Target, HEPN domain protein from Clostridium: MVKKKELQKLSDRKLEELKKLYDARFYDSVVEQSGLVVEYGLKASICKNIKKDMYPEYGRYKIHEPEKLIDLANLRNDLELEKSNNIDFFVSWSLLSKWSVNFRYRPIGSSDEKESKEYIKALDDQIGGVHPWIRKHW

Starting binder: SESESEKEERKRYLRAIERQYRKVKRAKASGSSKLEISDAKEKLVYAAFRFFVRFYGDDIEDPFKEPVKELLQ

Structure prediction before any mutation:
């Protein structure tokens, strides 16, 4: 089991790691790992919702899909409100929520600088970033 | 200049965007749930994003966001 505070650190650290991968031109890795920032952050939010210091690694909690994690975190209403009131966030969420968990098997060179930059922006933008929004809920 | 192969690829991406746009319109017209309409809109955003990544050059500042805002209204 992983502590809530460790999941928060993992989410923050992964985002910084993606920026370093982008600088090193590992664009497939940036796109492939972008969903982990969201997954770690939402799992921390689930810990808050169930009032546990540890994330339960069993049963219904063994999931990875952003839409399912939102429901377990009891964030559905907050998410739909933000999507309705913030078009930049809506766009960011669309990119990150339609990301496939099996993406890592895409051929090398499938992603480029432009795509990678858009995923980092979808995570980290001050106005529409999904990661700052998640941090408000963990 | 754009080859015939690239022109056909562009048409396929544009048709994919058009299909998703029509799905959003049909969901609204048929009274689908708010979540179903939102999901359809998200798929439209993703189709537009794929087109942007494939065909828009670096000389167009933020060409993705404004057209997407228009399509979502």
């Amino acid at each position: 089991m992983v502590k809530k505070k460790e999941l928060q650190k993992l989410s923050d650290r992964k985002l910084e790691e993606l920026k370093k991968l982008y600088d090193a031109r590992f664009y497939d890795s940036v796109v492939e790992q972008s969903g982990l920032v969201v997954e770690y952050g939402l799992k921390a939010s689930i810990c808050k919702n169930i009032k546990k210091d540890m994330y339960p690694e069993y049963g219904r909690y063994k999931i990875h899909e952003p839409e399912k994690l939102i429901d377990l975190a009891n964030l559905r209403n907050d998410l739909e409100l933000e999507k309705s009131n913030n078009i930049d966030f809506f766009v960011s969420w669309s990119l990150l929520s339609k990301w496939s968990v099996n993406f890592r098997y895409r051929p090398i060179g499938s992603s480029d600088e432009k795509e990678s930059k858009e995923y980092i922006k979808a995570l980290d933008d001050q106005i529409g970033g999904v990661h700052p929004w998640i941090r408000k809920h963990w | 200049s754009e080859s015939e192969s690239e022109k056909e690829e562009r048409k396929r991406y544009l048709r994919a965007i058009e299909r998703q746009y029509r799905k959003v319109k049909r969901a609204k017209a048929s009274g689908s749930s708010k979540l179903e309409i939102s999901d359809a809109k998200e798929k439209l955003v993703y189709a537009a994003f794929r087109f942007f990544v494939r065909f828009y050059g670096d000389d167009i500042e933020d060409p993705f966001k404004e057209p997407v805002k228009e399509l979502l209204q």

All structures and outcomes described here were computed, and binding was never measured.

## Design 1: K41R/E42D

In the starting binder, Lys41 and Glu42 of helix 2 lay against target Phe90. Glu42 also touched target Ser94 and formed salt bridges with Lys83 and Lys98, despite nearby Glu67. K41R/E42D was predicted to be highly unfavorable for binding. No reliable complex emerged. Both charges were conserved, suggesting that side-chain length or shape mattered at one or both positions.

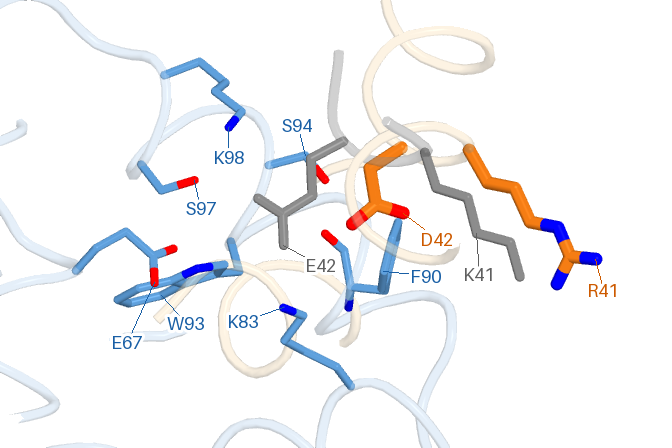
K41R/E42D is shown with old side chains in gray, new ones in orange and target residues, including Lys83, Phe90 and Lys98, in blue. These views use one predicted model apiece and draw its polar contacts as dashes; the text follows the consensus of the predictions, so the two can differ.

## Design 2: S38I/E42R/F49W

Binder Ser38 hydrogen-bonded to target Lys83, a partner of binder Glu42, while binder Phe49 nestled among target Leu95, Glu115, Glu118 and Tyr119. With S38I/E42R/F49W, the modelled binder appeared to bind far less tightly than the starting design. Its placement was uncertain. Arginine facing lysines, a lost hydroxyl or an oversized ring could each have contributed.

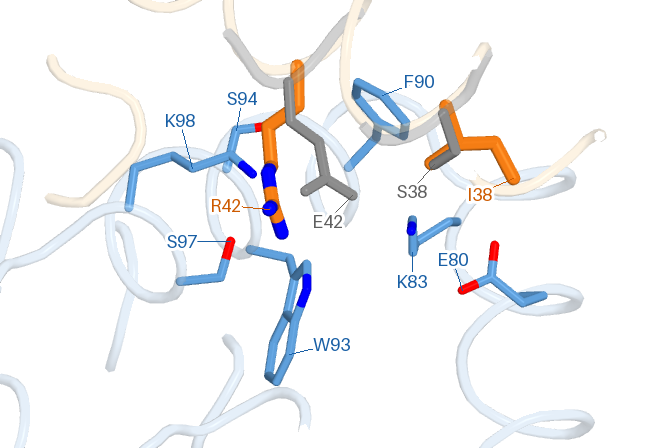
S38I/E42R is shown with target Glu80, Lys83, Phe90 and Lys98.

## Design 3: D39K/A48T/E61H

Binder Asp39 paired with target Lys98, whereas binder Ala48 and Glu61 had no consistent partners. The predicted interaction between the target and the D39K/A48T/E61H variant benefited greatly, making this the best design so far.

Lys39 formed a salt bridge with target Glu67, although close to Arg76. His61, in helix 3, hydrogen-bonded to target Glu118 and rested against Lys121; binder Thr48 found no partner. Binder Ser38 and Glu42 gained hydrogen bonds to target Glu80 and Ser97, respectively, and binder Ile60 met target Lys114. Replacing acidic side chains near target glutamates probably helped, but no substitution was tested alone.

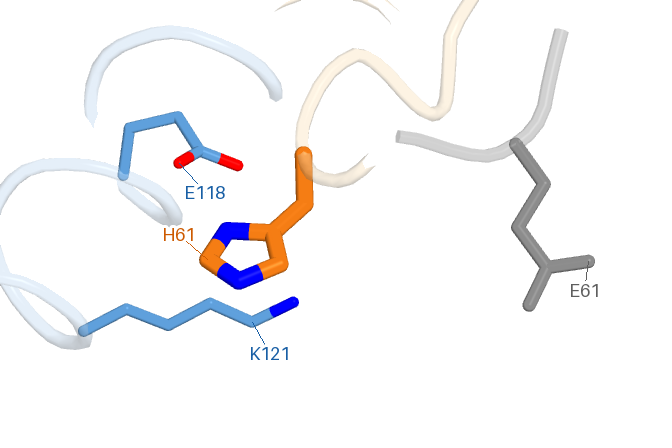
E61H is shown with target Glu118 and Lys121.

## Design 4: R50F/K69V

Binder Arg50 formed a salt bridge with target Glu115, near Arg106, and binder Lys69 contacted target Ile87 and Asp88. R50F/K69V was expected to weaken the complex severely relative to design 3. No dependable binding mode was found, perhaps because neither hydrophobic replacement could pair with a carboxylate.

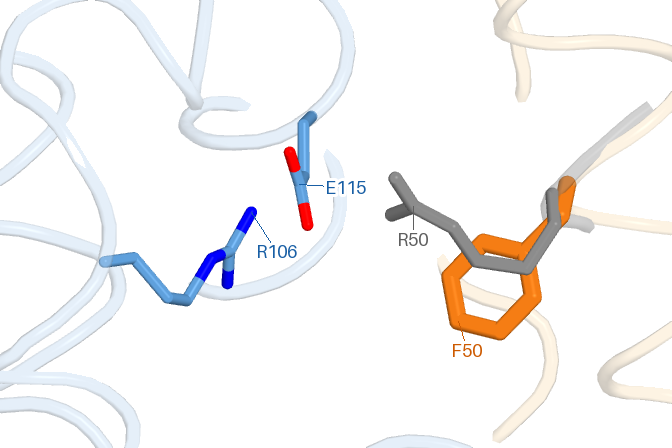
R50F is shown with target Arg106 and Glu115.

## Design 5: Y13K/K65M/K69R

Binder Lys65 and Lys69 both paired with target Asp88 and touched Val91 and Ile87, respectively; binder Tyr13, in helix 1, lay outside the interface. Y13K/K65M/K69R was predicted to be strongly unfavorable for binding compared with design 3. Arg69 still reached target Ile87, but Lys13 and Met65 had no stable partners, and binder Glu42 lost its hydrogen bond to target Ser97. That distant change suggested a shift in how the binder sat.

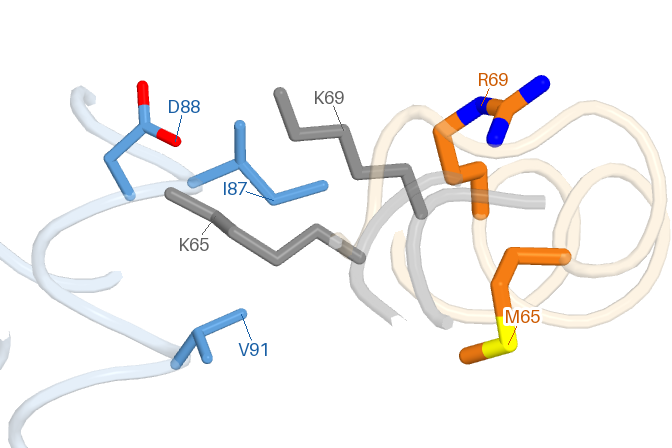
K65M/K69R is shown with target Ile87, Asp88 and Val91.

## Design 6: E18D/K65M

Binder Glu18 lay outside the interface in helix 1, while Lys65 contacted target Asp88 and Val91. With E18D/K65M, the binder was predicted to bind more tightly, and it replaced design 3 as the best design so far.

Met65 lay against target Val91, a suitable nonpolar partner, and binder Asp18 stayed unengaged. The salt bridges to target Asp88 disappeared, while binder Asp59 gained one to target Lys117. Credit could not be divided, but the setback in design 5 now seemed to involve Y13K or K69R.

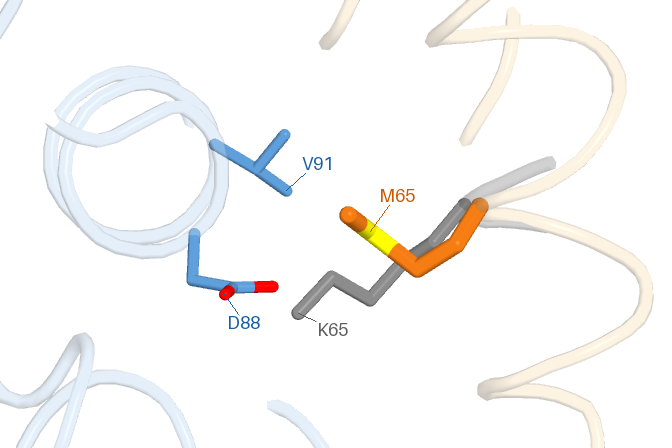
K65M is shown with target Asp88 and Val91.

## Design 7: A16V/K43N/D58G

Binder Ala16 lay outside the interface, Lys43 grazed target Lys98, and Asp58, in the binder's loop between helices 2 and 3, grazed target Lys114. The computed interaction with the A16V/K43N/D58G variant suffered greatly relative to design 6. Asn43 hydrogen-bonded to target Lys98, but binder Val53 and Ile60 lost their contacts with target Lys114, and binder Asp59 lost its salt bridge. A flexible glycine may have unsettled the loop.

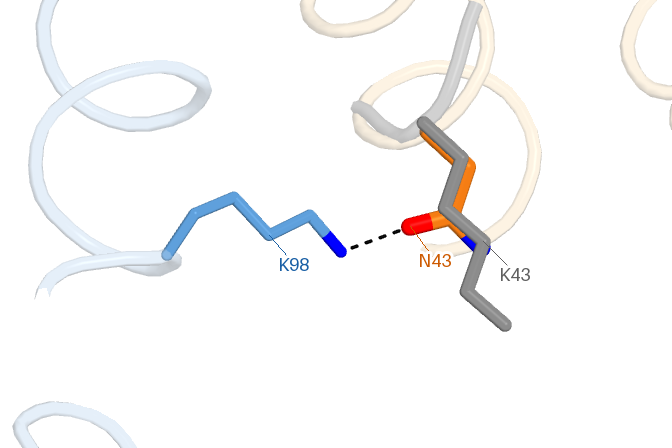
K43N is shown with target Lys98.

## Design 8: Y56N/K69R

Binder loop residue Tyr56 made a backbone hydrogen bond with target Lys114, and binder Lys69 leaned on target Ile87. Y56N/K69R was expected to weaken the complex markedly compared with design 6. Arg69 preserved the packing, but Asn56 only brushed target Lys114, and the salt bridge to target Lys117 vanished. The tyrosine ring may have helped position the loop, although harm from K69R remained possible.

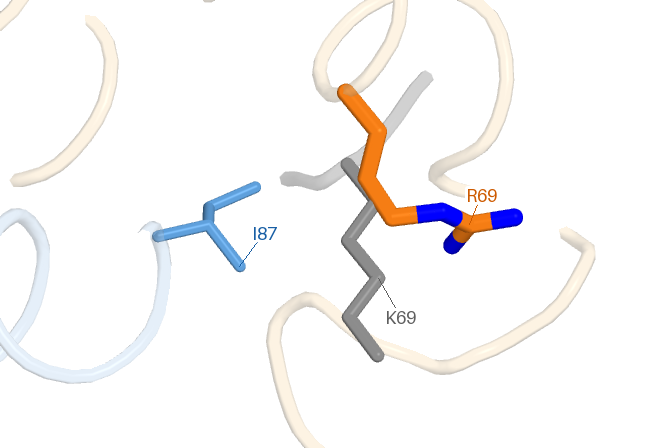
K69R is shown with target Ile87.

## Design 9: Y56N/D58G/D62E

Binder Tyr56 and, marginally, Asp58 contacted target Lys114; binder Asp62 in helix 3 had no regular partner. Y56N/D58G/D62E was predicted to be very unfavorable for binding relative to design 6. Neither Asn56 nor Glu62 engaged the target, and Gly58 only skimmed target Glu118. Binder Asp59 lost its salt bridge and His61 its hydrogen bond, consistent with a loop disturbance extending into helix 3.

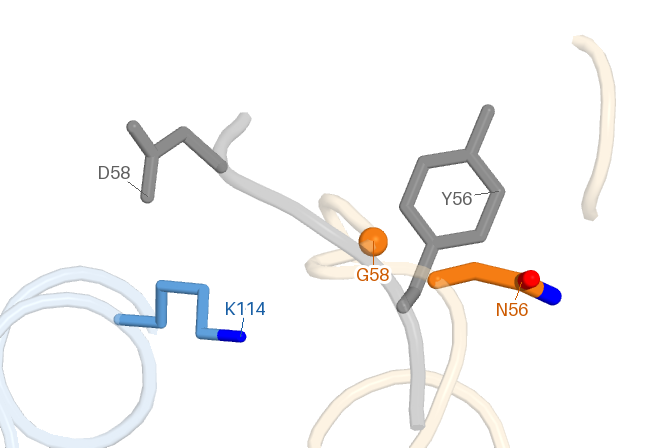
Y56N/D58G is shown with target Lys114.

## Design 10: E4G/Y13K/D58G

Binder Glu4 and Tyr13 lay outside the interface in helix 1, and Asp58 lightly touched target Lys114. With E4G/Y13K/D58G, the modelled binder appeared to bind much less tightly than design 6. Binder Asp59 switched from target Lys117 to Lys121, approaching the like-charged Glu118, and contacts with target Lys114 were lost. Loop rearrangement was a plausible cause, though the helix 1 substitutions might have acted indirectly.

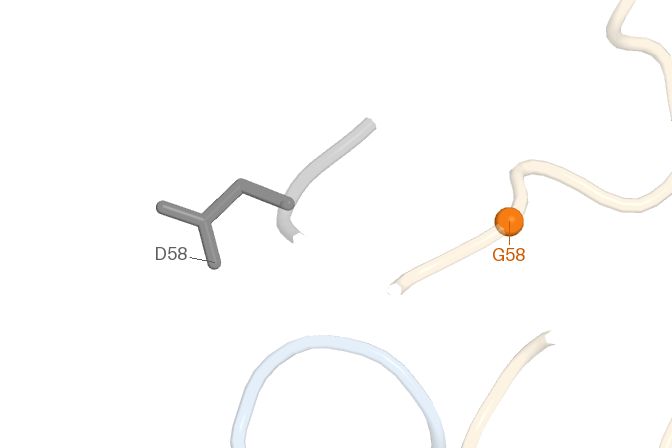
D58G is shown, with no target residue near enough to draw.

## Design 11: Y56N/G57P

Binder Tyr56 shared a backbone hydrogen bond with target Lys114, which binder Gly57 just reached. The predicted interaction with the Y56N/G57P variant suffered heavily compared with design 6. Both new residues merely grazed that lysine. Binder Phe52 engaged it in place of Val53 and Ile60, and Asp59 lost its salt bridge. Proline's restricted backbone, the missing ring or both may have reshaped the loop.

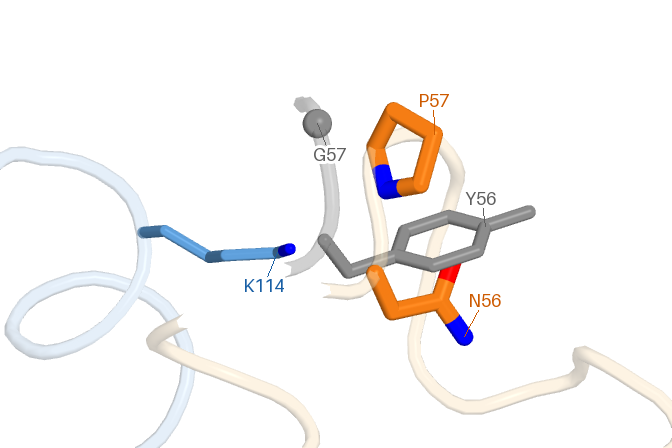
Y56N/G57P is shown with target Lys114.

## Design 12: F52M/D58S

Binder Phe52, in helix 2, and Asp58 made only glancing contact with target Lys114. F52M/D58S was expected to weaken the complex substantially relative to design 6. Met52 had no lasting target contact, Ser58 remained marginal, and binder Val53, Asp59 and Ile60 again lost interactions with target Lys114 or Lys117. One or both original residues probably supported the local structure.

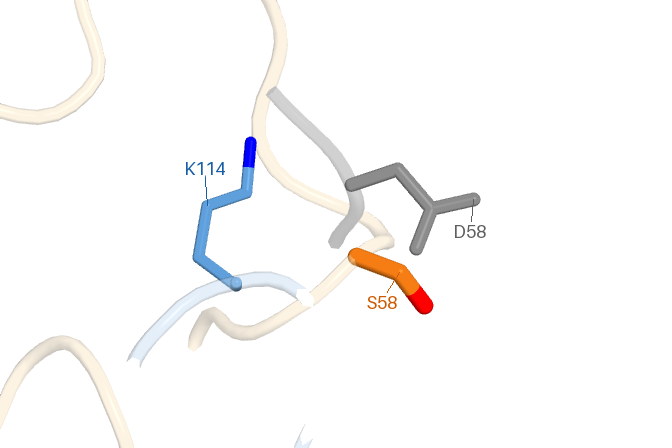
D58S is shown with target Lys114.

## Design 13: S5A/D58G

Binder Ser5 lay outside the interface in helix 1, and Asp58 sat at its margin by target Lys114. S5A/D58G was predicted to be highly unfavorable for binding compared with design 6. Gly58 brushed target Glu118, and binder Asp59 approached the same acid while losing target Lys117. Every D58G variant had lost this salt bridge, suggesting that Asp58 organized the loop, although the substitution was never tried alone.

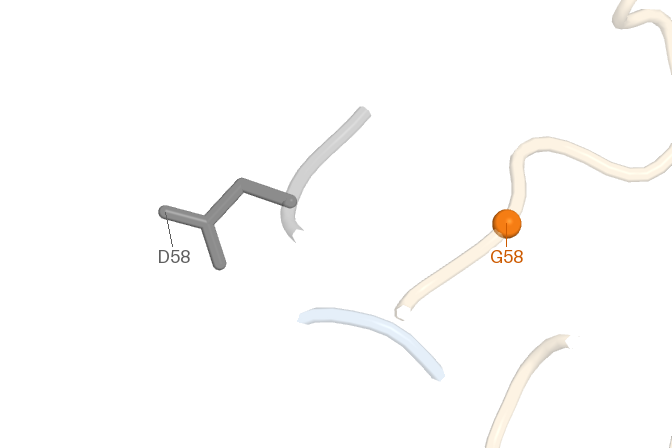
D58G is shown without target residues, none being within drawing range.

## Design 14: E42N/L72W

Binder Glu42 paired with target Lys83, hydrogen-bonded to Ser97 and, like binder Leu72 in helix 3, rested on target Phe90. With E42N/L72W, the binder was predicted to bind far less tightly than design 6. It could not be placed reliably. Asparagine lacks glutamate's charge and reach, and tryptophan may have crowded target Phe90.

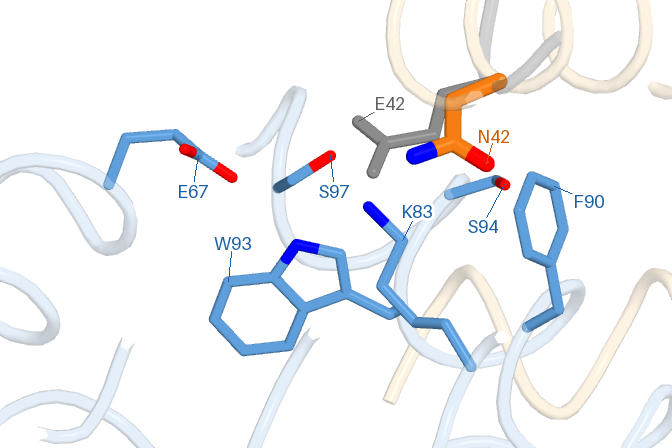
E42N is shown with target Lys83, Phe90, Ser94 and Ser97.

## Design 15: K43L/R50L/F52W

In binder helix 2, Arg50 paired with target Glu115, while Lys43 and Phe52 skimmed target Lys98 and Lys114, respectively. The computed interaction with the K43L/R50L/F52W variant suffered severely relative to design 6. The bound arrangement was unresolved. As in design 4, a hydrophobic residue had replaced Arg50, pointing tentatively to its salt bridge.

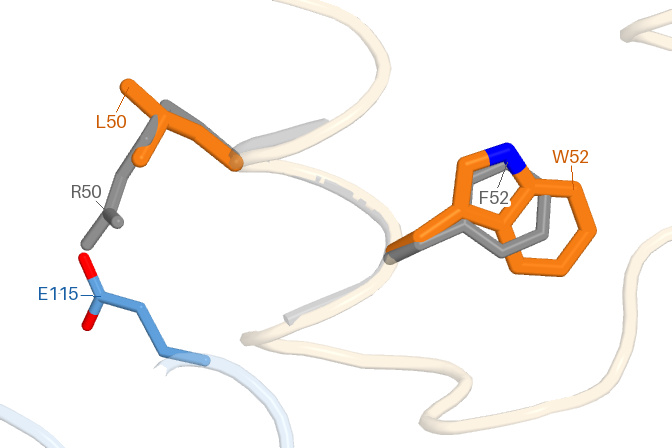
R50L/F52W is shown with target Glu115.

## Design 16: S38Y/K41D

Binder Ser38 hydrogen-bonded to target Glu80 and Lys83, and binder Lys41 lay along target Phe90. S38Y/K41D was expected to weaken the complex greatly compared with design 6. No trustworthy pose was obtained. Tyrosine may have been too bulky for the serine's polar site, and aspartate offers little aliphatic surface to an aromatic ring.

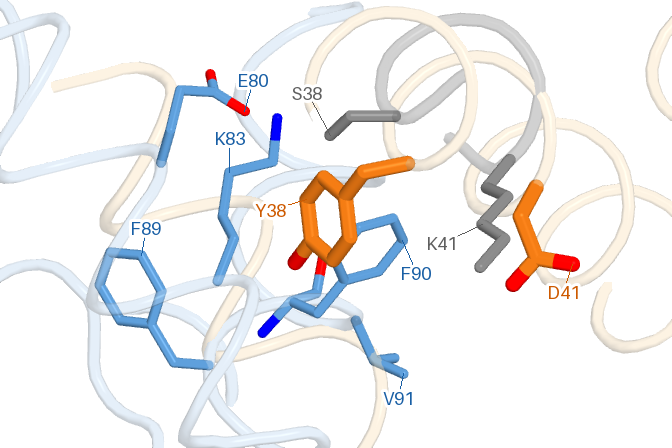
S38Y/K41D is shown with target Glu80, Lys83 and Phe90.

## Design 17: F49S/D58E

Binder Phe49 sat among target Leu95, Glu115, Glu118 and Tyr119, and binder Asp58 bordered target Lys114. F49S/D58E was predicted to be strongly unfavorable for binding relative to design 6. The complex was too uncertain to assign contacts. Lost aromatic packing was a likely cause, though the loop substitution could also have contributed.

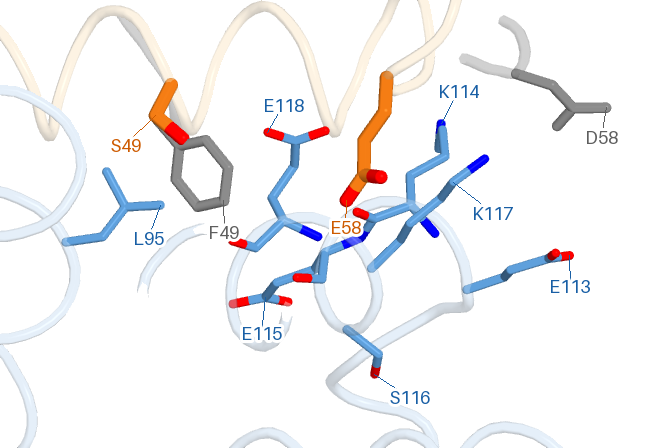
F49S/D58E is shown with target Leu95, Lys114, Glu115 and Glu118.

## Final design and target preferences

Design 6, carrying E18D/D39K/A48T/E61H/K65M, was the best overall, with a confidently modelled interface and far better predicted binding than the start.

Final binder: SESESEKEERKRYLRAIDRQYRKVKRAKASGSSKLEISKAKEKLVYATFRFFVRFYGDDIHDPFMEPVKELLQ

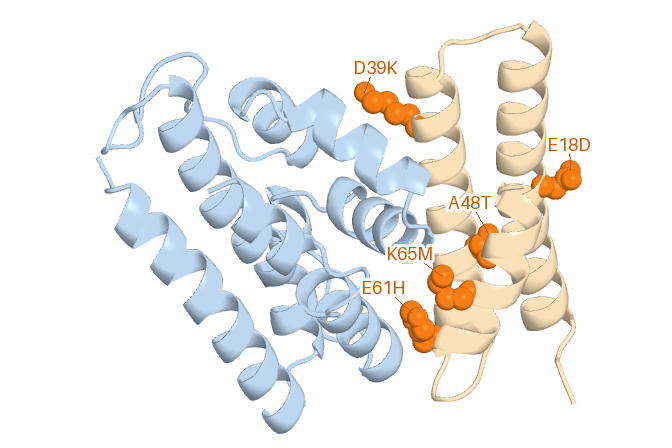
The final complex is shown with the target in pale blue, the binder in pale orange and side chains differing from the start as orange spheres.

The predictions favored nonpolar packing along target Ile87, Phe90, Val91 and Leu95, supplied by binder Val45, aromatic Phe49 and Phe64, Met65, Leu72 and the long side chains of Lys41 and Lys69. Around these, they favored complementary polar groups: a small hydroxyl at binder position 38 for target Glu80 and Lys83, lysine at 39 for target Glu67, glutamate at 42 for target Lys83 and Ser97, arginine at 50 for target Glu115, and histidine at 61 for target Glu118 and Lys121.

They also favored preserving binder Phe52 and the Tyr56–Asp59 loop beside target Lys114 and Lys117, even where direct contact was slight. Because substitutions came in groups, individual effects remained inferences, but the predictions disfavored designs that altered this loop, enlarged Ser38 or Leu72, made Arg50 hydrophobic, or replaced Lys41, Glu42, Phe49 or Lys69 of the binder.